# Editing a nanobody against the HigB-1 toxin

A phenylalanine sits flanked by lysines near the start of HigB-1, the plasmid maintenance system killer toxin from Neisseria zoodegmatis. It lies in a loop that leads into a short helix, a stretch that mixes charged and oily side chains. Our binder is a 115-residue nanobody.

Target sequence: MIKSFKHKGLAIFFETGNKAGIQANHAEKLKLQLSALNRATSPRDVNAPGWQLHQLSGNLKDHWSIKVNGNWRITFRFNGNDVEVVDYQDYH

Starting nanobody: QVQLQESGGGLVQAGGSLRLSCAASGSVIGEAVTTWYRQAPGKQREWVATMTDEGKLIYASSVEGRFTLSRDNAKNTVYLQMNSLKPEDTAVYYCNLLYDRWRYWGQGTQVTVSS

The predicted pose of the binder on its target:
Amino acid sequence: MIKSFKHKGLAIFFETGNKAGIQANHAEKLKLQLSALNRATSPRDVNAPGWQLHQLSGNLKDHWSIKVNGNWRITFRFNGNDVEVVDYQDYH
Amino acid sequence: QVQLQESGGGLVQAGGSLRLSCAASGSVIGEAVTTWYRQAPGKQREWVATMTDEGKLIYASSVEGRFTLSRDNAKNTVYLQMNSLKPEDTAVYYCNLLYDRWRYWGQGTQVTVSS
């Protein structure tokens, strides 16, 4: 279950479907990915084709990343069976 | 840390009204995103309505025009006024609070609408 967000606009989109705080053309994929994160109990539960799941390194070594579209990614960490600090950013 | 308590549920005839309350511990309601969900037995939890931290009110199409959100910051409470109730509104209603990046849940309050 998603317990916390770092990105406020993504959090509002997750709760309501309001797209104002996200890239509007990402809405369908974000809905699928956030729904999967909310059901997930481990990183492998979000290892879908084309999502390019990988673990981050350095200061974010306990974090994971999945691809939204273009250079945009969702990052998050697991705390037991829960997902925390869900973020959404453009990785130029 | 933040605790939520729903109240105001009960049994009501179709066409009737109920007012649900979501009371939060501490002075958090004015800075939080407050969302009502509902879940009927054997069904998926469904979004009902949201008050954003900026005070914007957003409703599901199934309840728009019948349900109204409001808040009382002095009482740390968000209200869901439910009018023109239908049997299909029967569910456990849950309050969710997004405050300081964290999501908090209440235990739910039962609403039953008889024909």

Every structure and outcome here is a computed prediction, and nothing has been measured in an assay. Residues are numbered sequentially along each chain, without an antibody numbering scheme. Each mutant is built on the current lead, the best design so far, and compared with it. We begin with the starting nanobody, which has no reliably predicted position on the target.

## 1. K56Y

Q: K56 lies in the nanobody's CDR2 loop and has no contacts we can assign. Does K56Y make a better predicted binder?

A: No, a worse one. Trading a positive charge for an aromatic ring leaves the placement uncertain, so there are no contacts to explain the decline.

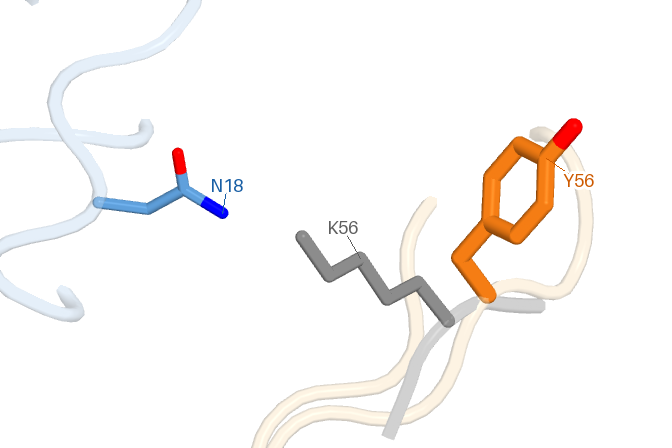
K56Y near target N18, with the old side chain in gray, the new one in orange and target residues in blue. The close-ups each come from a single predicted structure, whose polar contacts are dashed; the discussion ignores those that don't recur across predictions.

## 2. R101N and R103F

Q: Both arginines are in CDR3, still without assignable contacts. With R101N and R103F, is the nanobody predicted to become less sticky?

A: No, stickier, and this mutant becomes the current lead. A well-defined complex appears. N101 rests on target F5, while F103 lies against target I2, K3, F5, F14 and E15. Backbone hydrogen bonds join N101 to F5 and F103 to K3, much as neighboring strands pair in a sheet. Less positive charge beside the target's lysines may help, as may the new ring, but we cannot separate the edits.

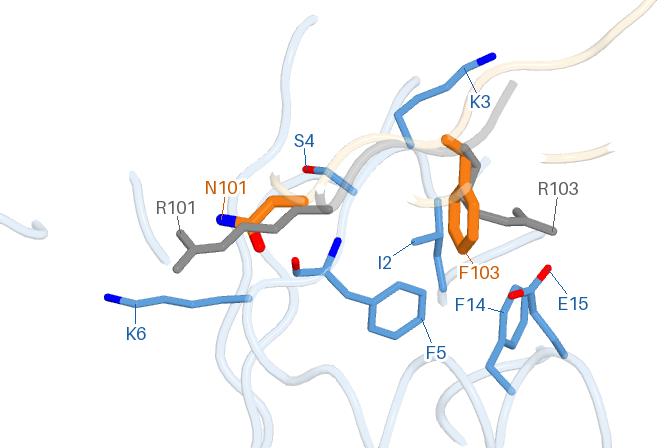
R101N and R103F beside target I2, K3, F5, F14 and E15.

## 3. T52F and D53Y

Q: In CDR2, T52 grazes target I12, and D53 forms a salt bridge with target K8. Are T52F and D53Y a predicted gain, loss or wash?

A: A large loss, with no dependable docking position left. Tyrosine cannot replace the charge pairing with K8, and the added rings may crowd the helix. Either edit could be responsible.

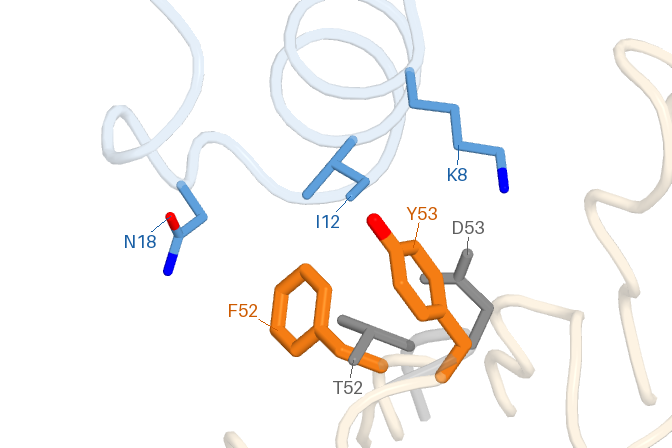
T52F and D53Y with target K8, I12 and N18.

## 4. D53F and W102A

Q: D53 pairs with target K8, and W102 in CDR3 leans on target K3, S4 and E84. How does the mutant with D53F and W102A compare with the current lead?

A: It is predicted to bind far more weakly, and its placement becomes uncertain. Losing the aspartate's charge is a suspect again, though removing the tryptophan ring at the same time clouds the issue.

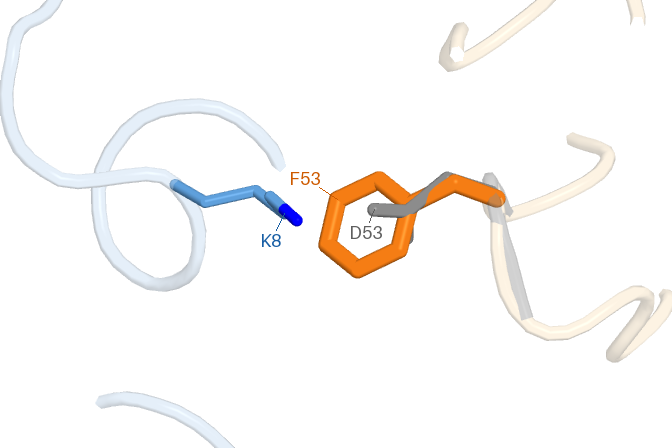
D53F near target K8, with the mutant laid onto the earlier design's pose.

## 5. T35W

Q: T35 in CDR1 makes a hydrogen bond to target E15. Does T35W improve predicted binding?

A: No, it makes it much worse, and the model no longer settles on a complex. Tryptophan removes the hydroxyl and adds a great deal of bulk, probably more than the space facing the helix can take.

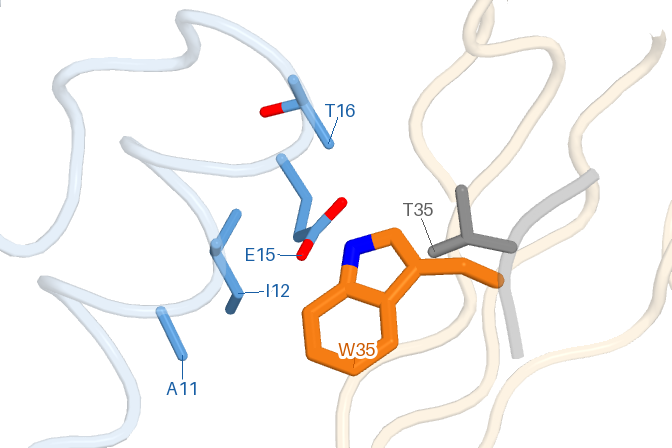
T35W facing target A11, I12, E15 and T16.

## 6. D53E and F103L

Q: D53 pairs with target K8, while F103 covers target I2, K3, F5, F14 and E15. Do D53E and F103L make the nanobody less sticky in the prediction?

A: No, about equally sticky, so the current lead stays. E53 preserves the salt bridge. L103 keeps the backbone bond to K3 but packs only against I2 and F14.

Elsewhere, nanobody L98 gains contact with target A11, I12 and E15, while nanobody V33, Y37 and W47 lose their contacts with I12, E15 and T16, respectively. These edits conserve charge and oiliness, and the gains and losses may simply cancel.

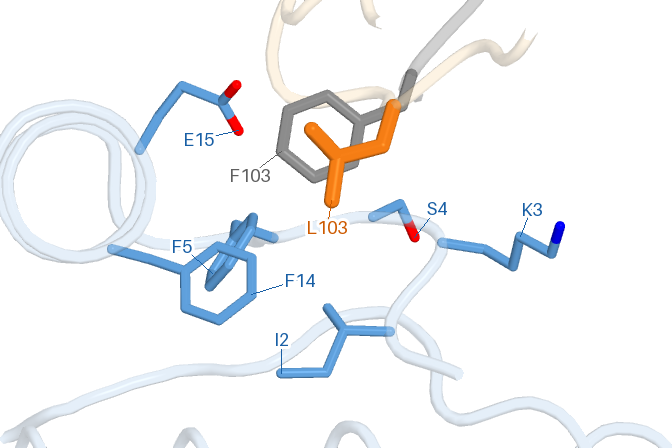
F103L among target I2, K3, F5, F14 and E15.

## 7. F103N

Q: F103 lies against the patch that includes target I2, F5 and F14. What is the prediction for F103N: gain, loss or wash?

A: A loss, and the nanobody's position is no longer clear. A short, polar asparagine probably covers this oily patch poorly compared with phenylalanine or leucine.

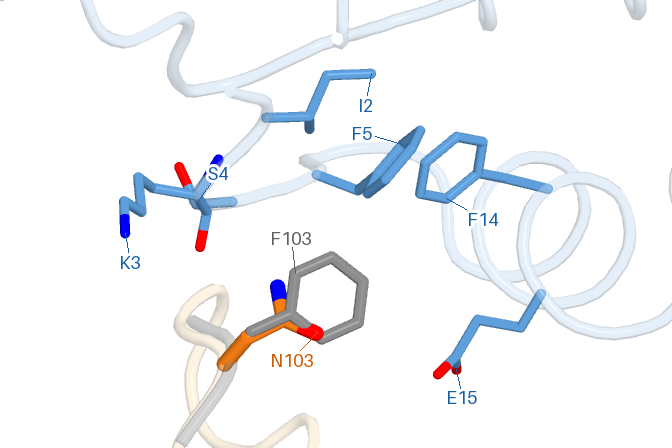
F103N near target I2, F5 and F14, with the mutant laid onto the earlier design's pose.

## 8. W102N and F103R

Q: W102 touches target K3, S4 and E84, and F103 spans the patch from target I2 to E15. How does binding compare after W102N and F103R?

A: It is predicted to be far tighter, making this the current lead, with N101, N102 and R103. N102 only brushes K3 and S4. R103 packs along I2, K3, F5 and F14 and keeps the backbone bond to K3. It adds a hydrogen bond to the I2 backbone and a salt bridge to E15.

The nanobody also shifts: its L98 meets target A11 and I12, V33 leaves I12, and W47 and T50 ease away from T16.

Arginine seems well suited here, with a long stem for the oily patch and a charged tip for the glutamate. Yet the starting design also has R103, so its neighbors apparently matter, and neither edit gets sole credit.

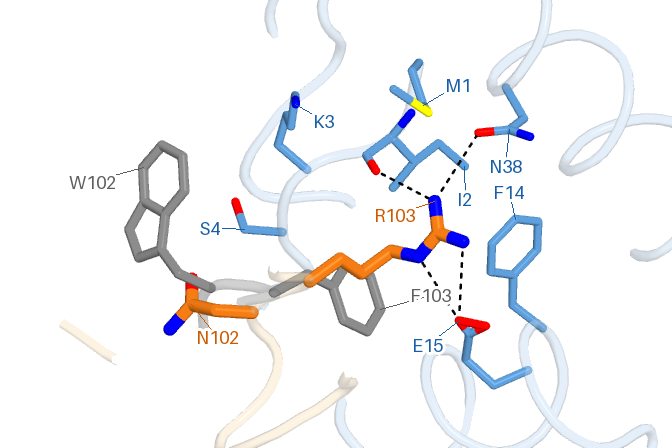
W102N and F103R with target I2, K3, S4, F14 and E15.

## 9. L98F and N101G

Q: In CDR3, L98 rests on target A11, I12 and E15. N101 touches target F5 and K8 and bonds to the F5 backbone. Do L98F and N101G give a better predicted binder?

A: No, a much worse one. F98 contacts F5, K8 and A11, giving up I12 and E15. G101 retains the backbone bond but has no side chain to pack. Nanobody V33, Y37 and T50 pick up contacts with target I12, the E15 backbone and T16, evidently without compensating. The ring may fit poorly, or glycine may leave the loop too flexible.

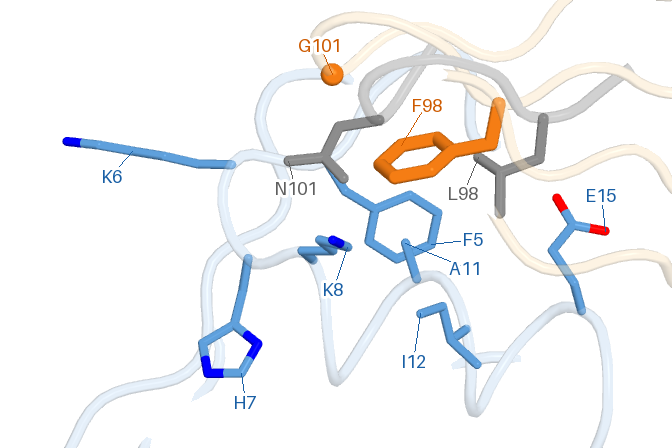
L98F and N101G beside target F5, K8, A11, I12 and E15.

## 10. T35R and R103V

Q: T35 now just skims target E15, while R103 forms a salt bridge with it and covers the oily patch. With T35R and R103V, does predicted stickiness fall?

A: Yes, sharply, and no convincing complex remains. Valine has neither arginine's reach nor its charge. An arginine at 35 offers no rescue and may itself be too large.

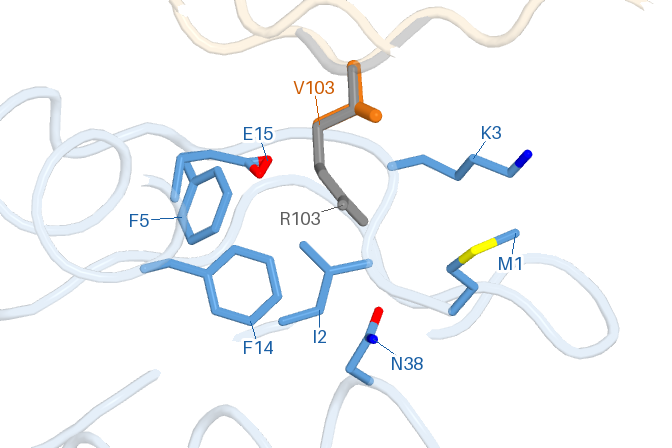
R103V near target I2, F5, F14 and E15, with the mutant laid onto the earlier design's pose.

## 11. N101L

Q: N101 bonds to the backbone of target F5 and packs against F5 and K8. Is N101L a predicted gain, loss or wash?

A: A gain, and it becomes the current lead. L101 keeps those contacts and adds target K6, although nanobody L98 loses touch with target I12. Leucine is close to asparagine in size but nonpolar, which likely suits the F5 ring and the hydrocarbon stems of the lysines.

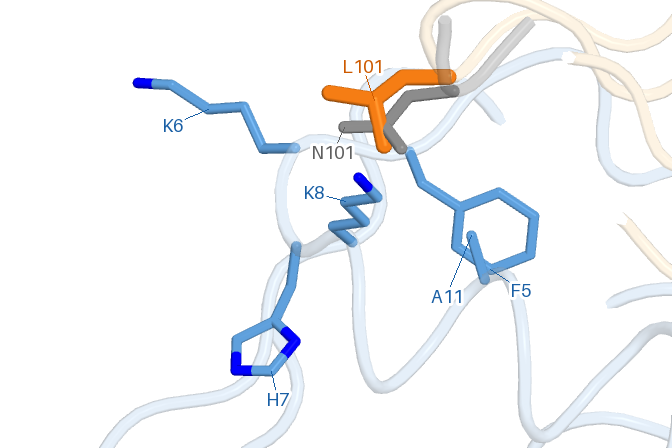
N101L beside target F5, K6 and K8.

## 12. T50K and L101W

Q: T50 in CDR2 lightly touches target E15 and T16, and L101 nestles against target F5, K6 and K8. How does the mutant with T50K and L101W compare?

A: Its predicted binding is far weaker, with no trustworthy placement. Lysine might seem a natural partner for E15, but both edits add bulk, and either could obstruct the fit.

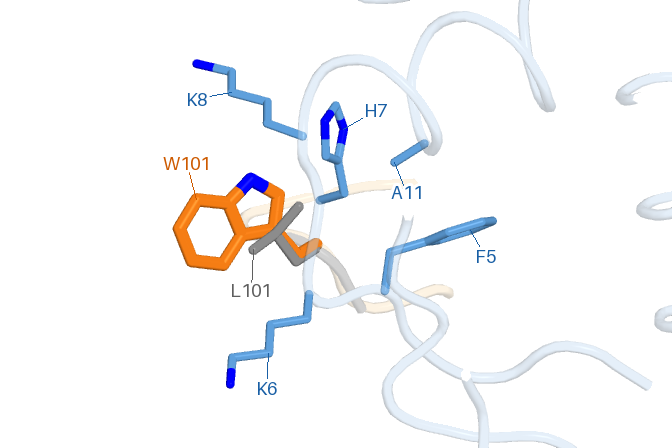
L101W near target F5, K6 and K8.

## 13. R103Y

Q: R103 covers target I2, K3, F5 and F14, bonds to the backbone there and pairs with target E15. Does R103Y make a better predicted binder?

A: No, a far worse one. Y103 still packs against I2, K3, F5 and E15, keeps the backbone bond to K3 and even hydrogen-bonds to E15. However, the salt bridge, the bond to I2 and the F14 contact are gone. A neutral hydroxyl appears to be a poor substitute for arginine's charged tip.

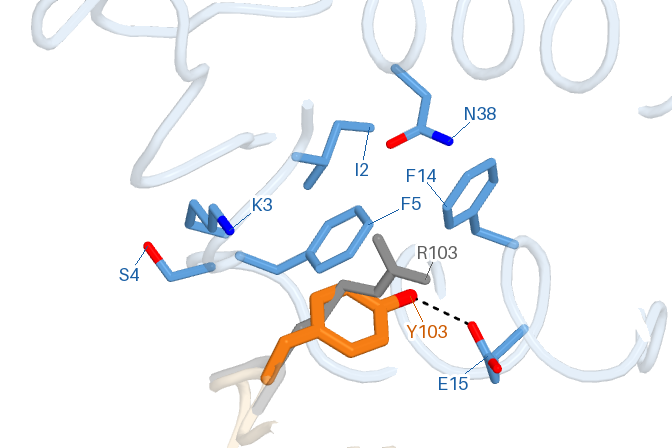
R103Y among target I2, K3, F5, F14 and E15.

## 14. L98I

Q: L98 sits against target A11 and E15 on the helix. Is the nanobody predicted to be less sticky with L98I?

A: Yes, much less, and its position becomes unreliable. Isoleucine is as large and oily as leucine but branches closer to the backbone. That suggests shape matters here, either for meeting the helix or for holding CDR3 in place.

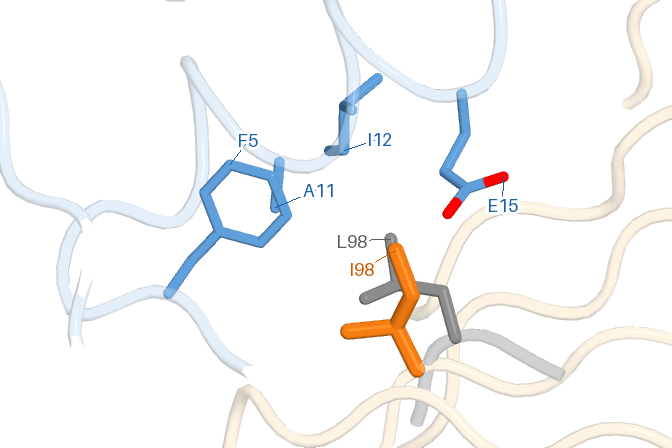
L98I facing target A11, I12 and E15.

## 15. L98F and L101W

Q: L98 touches target A11 and E15, and L101 touches target F5, K6 and K8. Do L98F and L101W add up to a predicted gain, loss or wash?

A: A heavy loss, without a credible docked structure. The rings may overfill spaces that leucine fits. Each edit has appeared in another weakened mutant, but neither has been tested alone.

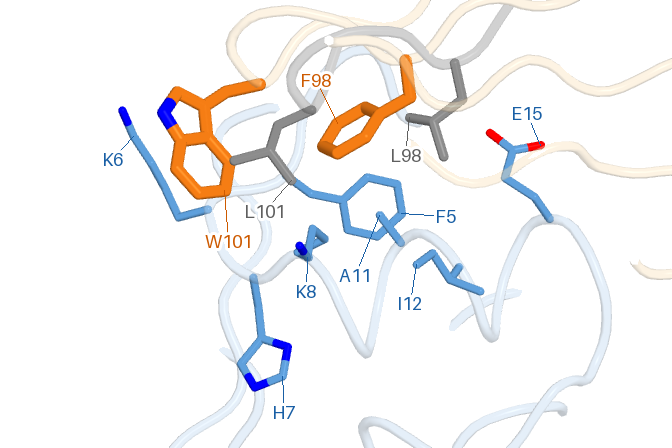
L98F and L101W near target F5, K6, K8, A11 and E15.

## 16. L101S

Q: L101 packs against target F5, K6 and K8, with a backbone bond to F5. How does L101S compare with the current lead?

A: It is expected to bind far more weakly. S101 keeps its hold on F5 but reaches neither lysine. Nanobody T35 gains a hydrogen bond to target E15, and L98 regains target I12, without making up the difference. The backbone bond alone seems insufficient, and side-chain coverage probably counts.

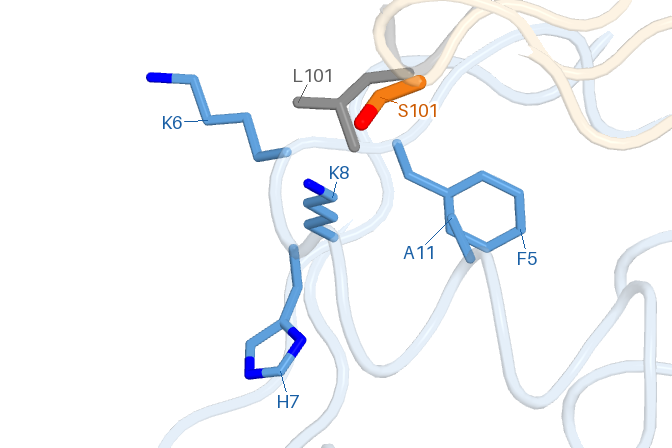
L101S beside target F5, K6 and K8.

## 17. N102Q and R103Y

Q: N102 makes only glancing contact with target K3 and S4, while R103 links the oily patch to target E15. Do N102Q and R103Y improve predicted binding?

A: No, they make it much worse, and the arrangement of the complex is uncertain. R103Y is already costly alone, so it could explain the drop. Lengthening the amide at 102 does not rescue it.

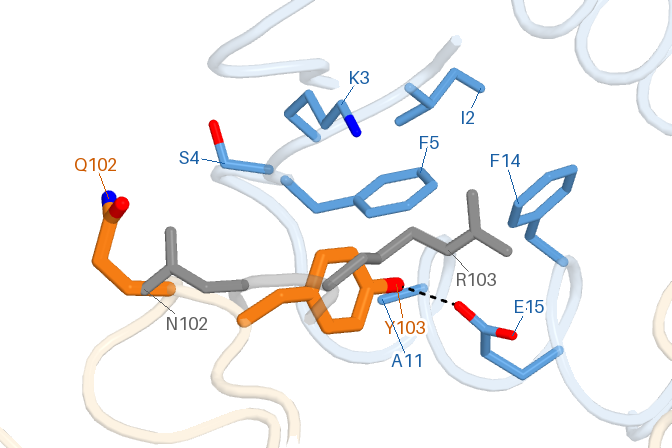
N102Q and R103Y with target I2, K3, S4, F5, F14 and E15.

## 18. T35N and N102W

Q: T35 barely reaches target E15, and N102 skims target K3 and S4. With T35N and N102W, does the prediction show a less sticky nanobody?

A: Yes, far less sticky. N35 forms a hydrogen bond to E15, and W102 packs against K3 and S4, so these added contacts do not explain the result. It is consistent with mutant 8, where removing this tryptophan accompanies a gain, but T35N could also be responsible.

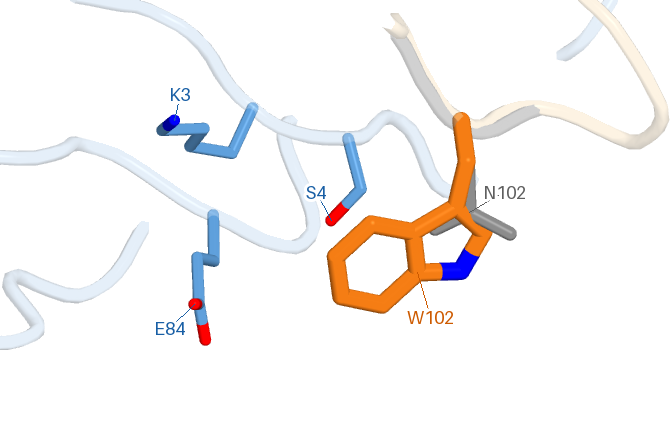
N102W near target K3, S4 and E84.

## 19. L98V and L101Y

Q: L98 meets target A11 and E15, and L101 meets target F5, K6 and K8. Are L98V and L101Y a predicted gain, loss or wash?

A: A large loss, with no clear placement. Valine branches near the backbone like isoleucine, and tyrosine puts another large ring at 101. Either could spoil the fit.

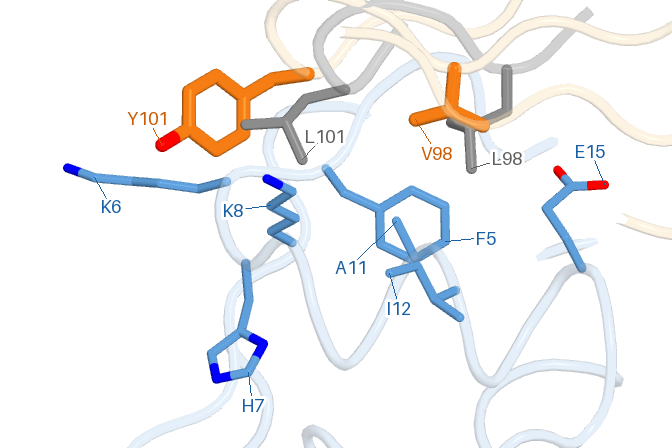
L98V and L101Y near target F5, K6, K8, A11 and E15.

## What this target wants from a binder

The best design overall is mutant 11, predicted to bind far better than the start and with a confidently modelled interface. Its net edits are R101L and W102N, since position 103 returns to arginine.

Final nanobody: QVQLQESGGGLVQAGGSLRLSCAASGSVIGEAVTTWYRQAPGKQREWVATMTDEGKLIYASSVEGRFTLSRDNAKNTVYLQMNSLKPEDTAVYYCNLLYDLNRYWGQGTQVTVSS

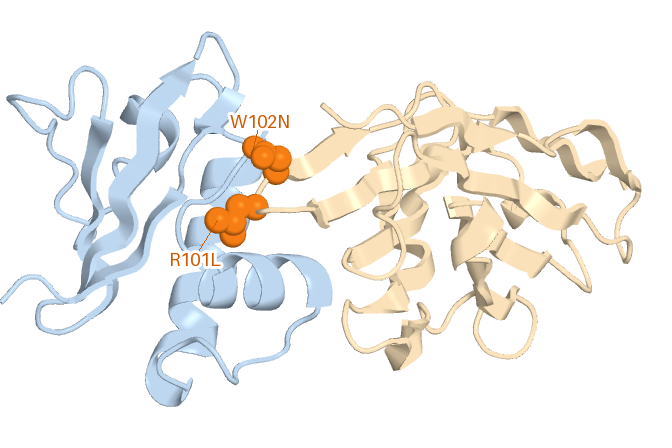
The whole final complex, with the target in pale blue, the nanobody in pale orange and the side chains that differ from the start as orange spheres.

The predictions favor a CDR3 that pairs with the target's backbone at K3 and F5 and covers the side chains around them. At nanobody position 103, they favor arginine, which lies across target I2, F5 and F14 and pairs with E15. At 101, they favor a medium-sized nonpolar leucine against target F5, K6 and K8. At 98, they favor leucine again, against target A11 and E15.

Asparagine at 102 accompanies the best designs, though its own contribution is never isolated. Around the edges, nanobody V33 and T52 rest on target T16, and framework W105 rests on target M1.

The predictions argue against serine at 101, isoleucine at 98, tryptophan at 35 and short polar or tyrosine replacements at 103. Large rings at 98 or 101 and loss of the negative charge at 53 also look unfavorable, although that evidence comes from paired edits. On this target, the modelled advantage seems to come from matching shape and charge more than from adding bulk.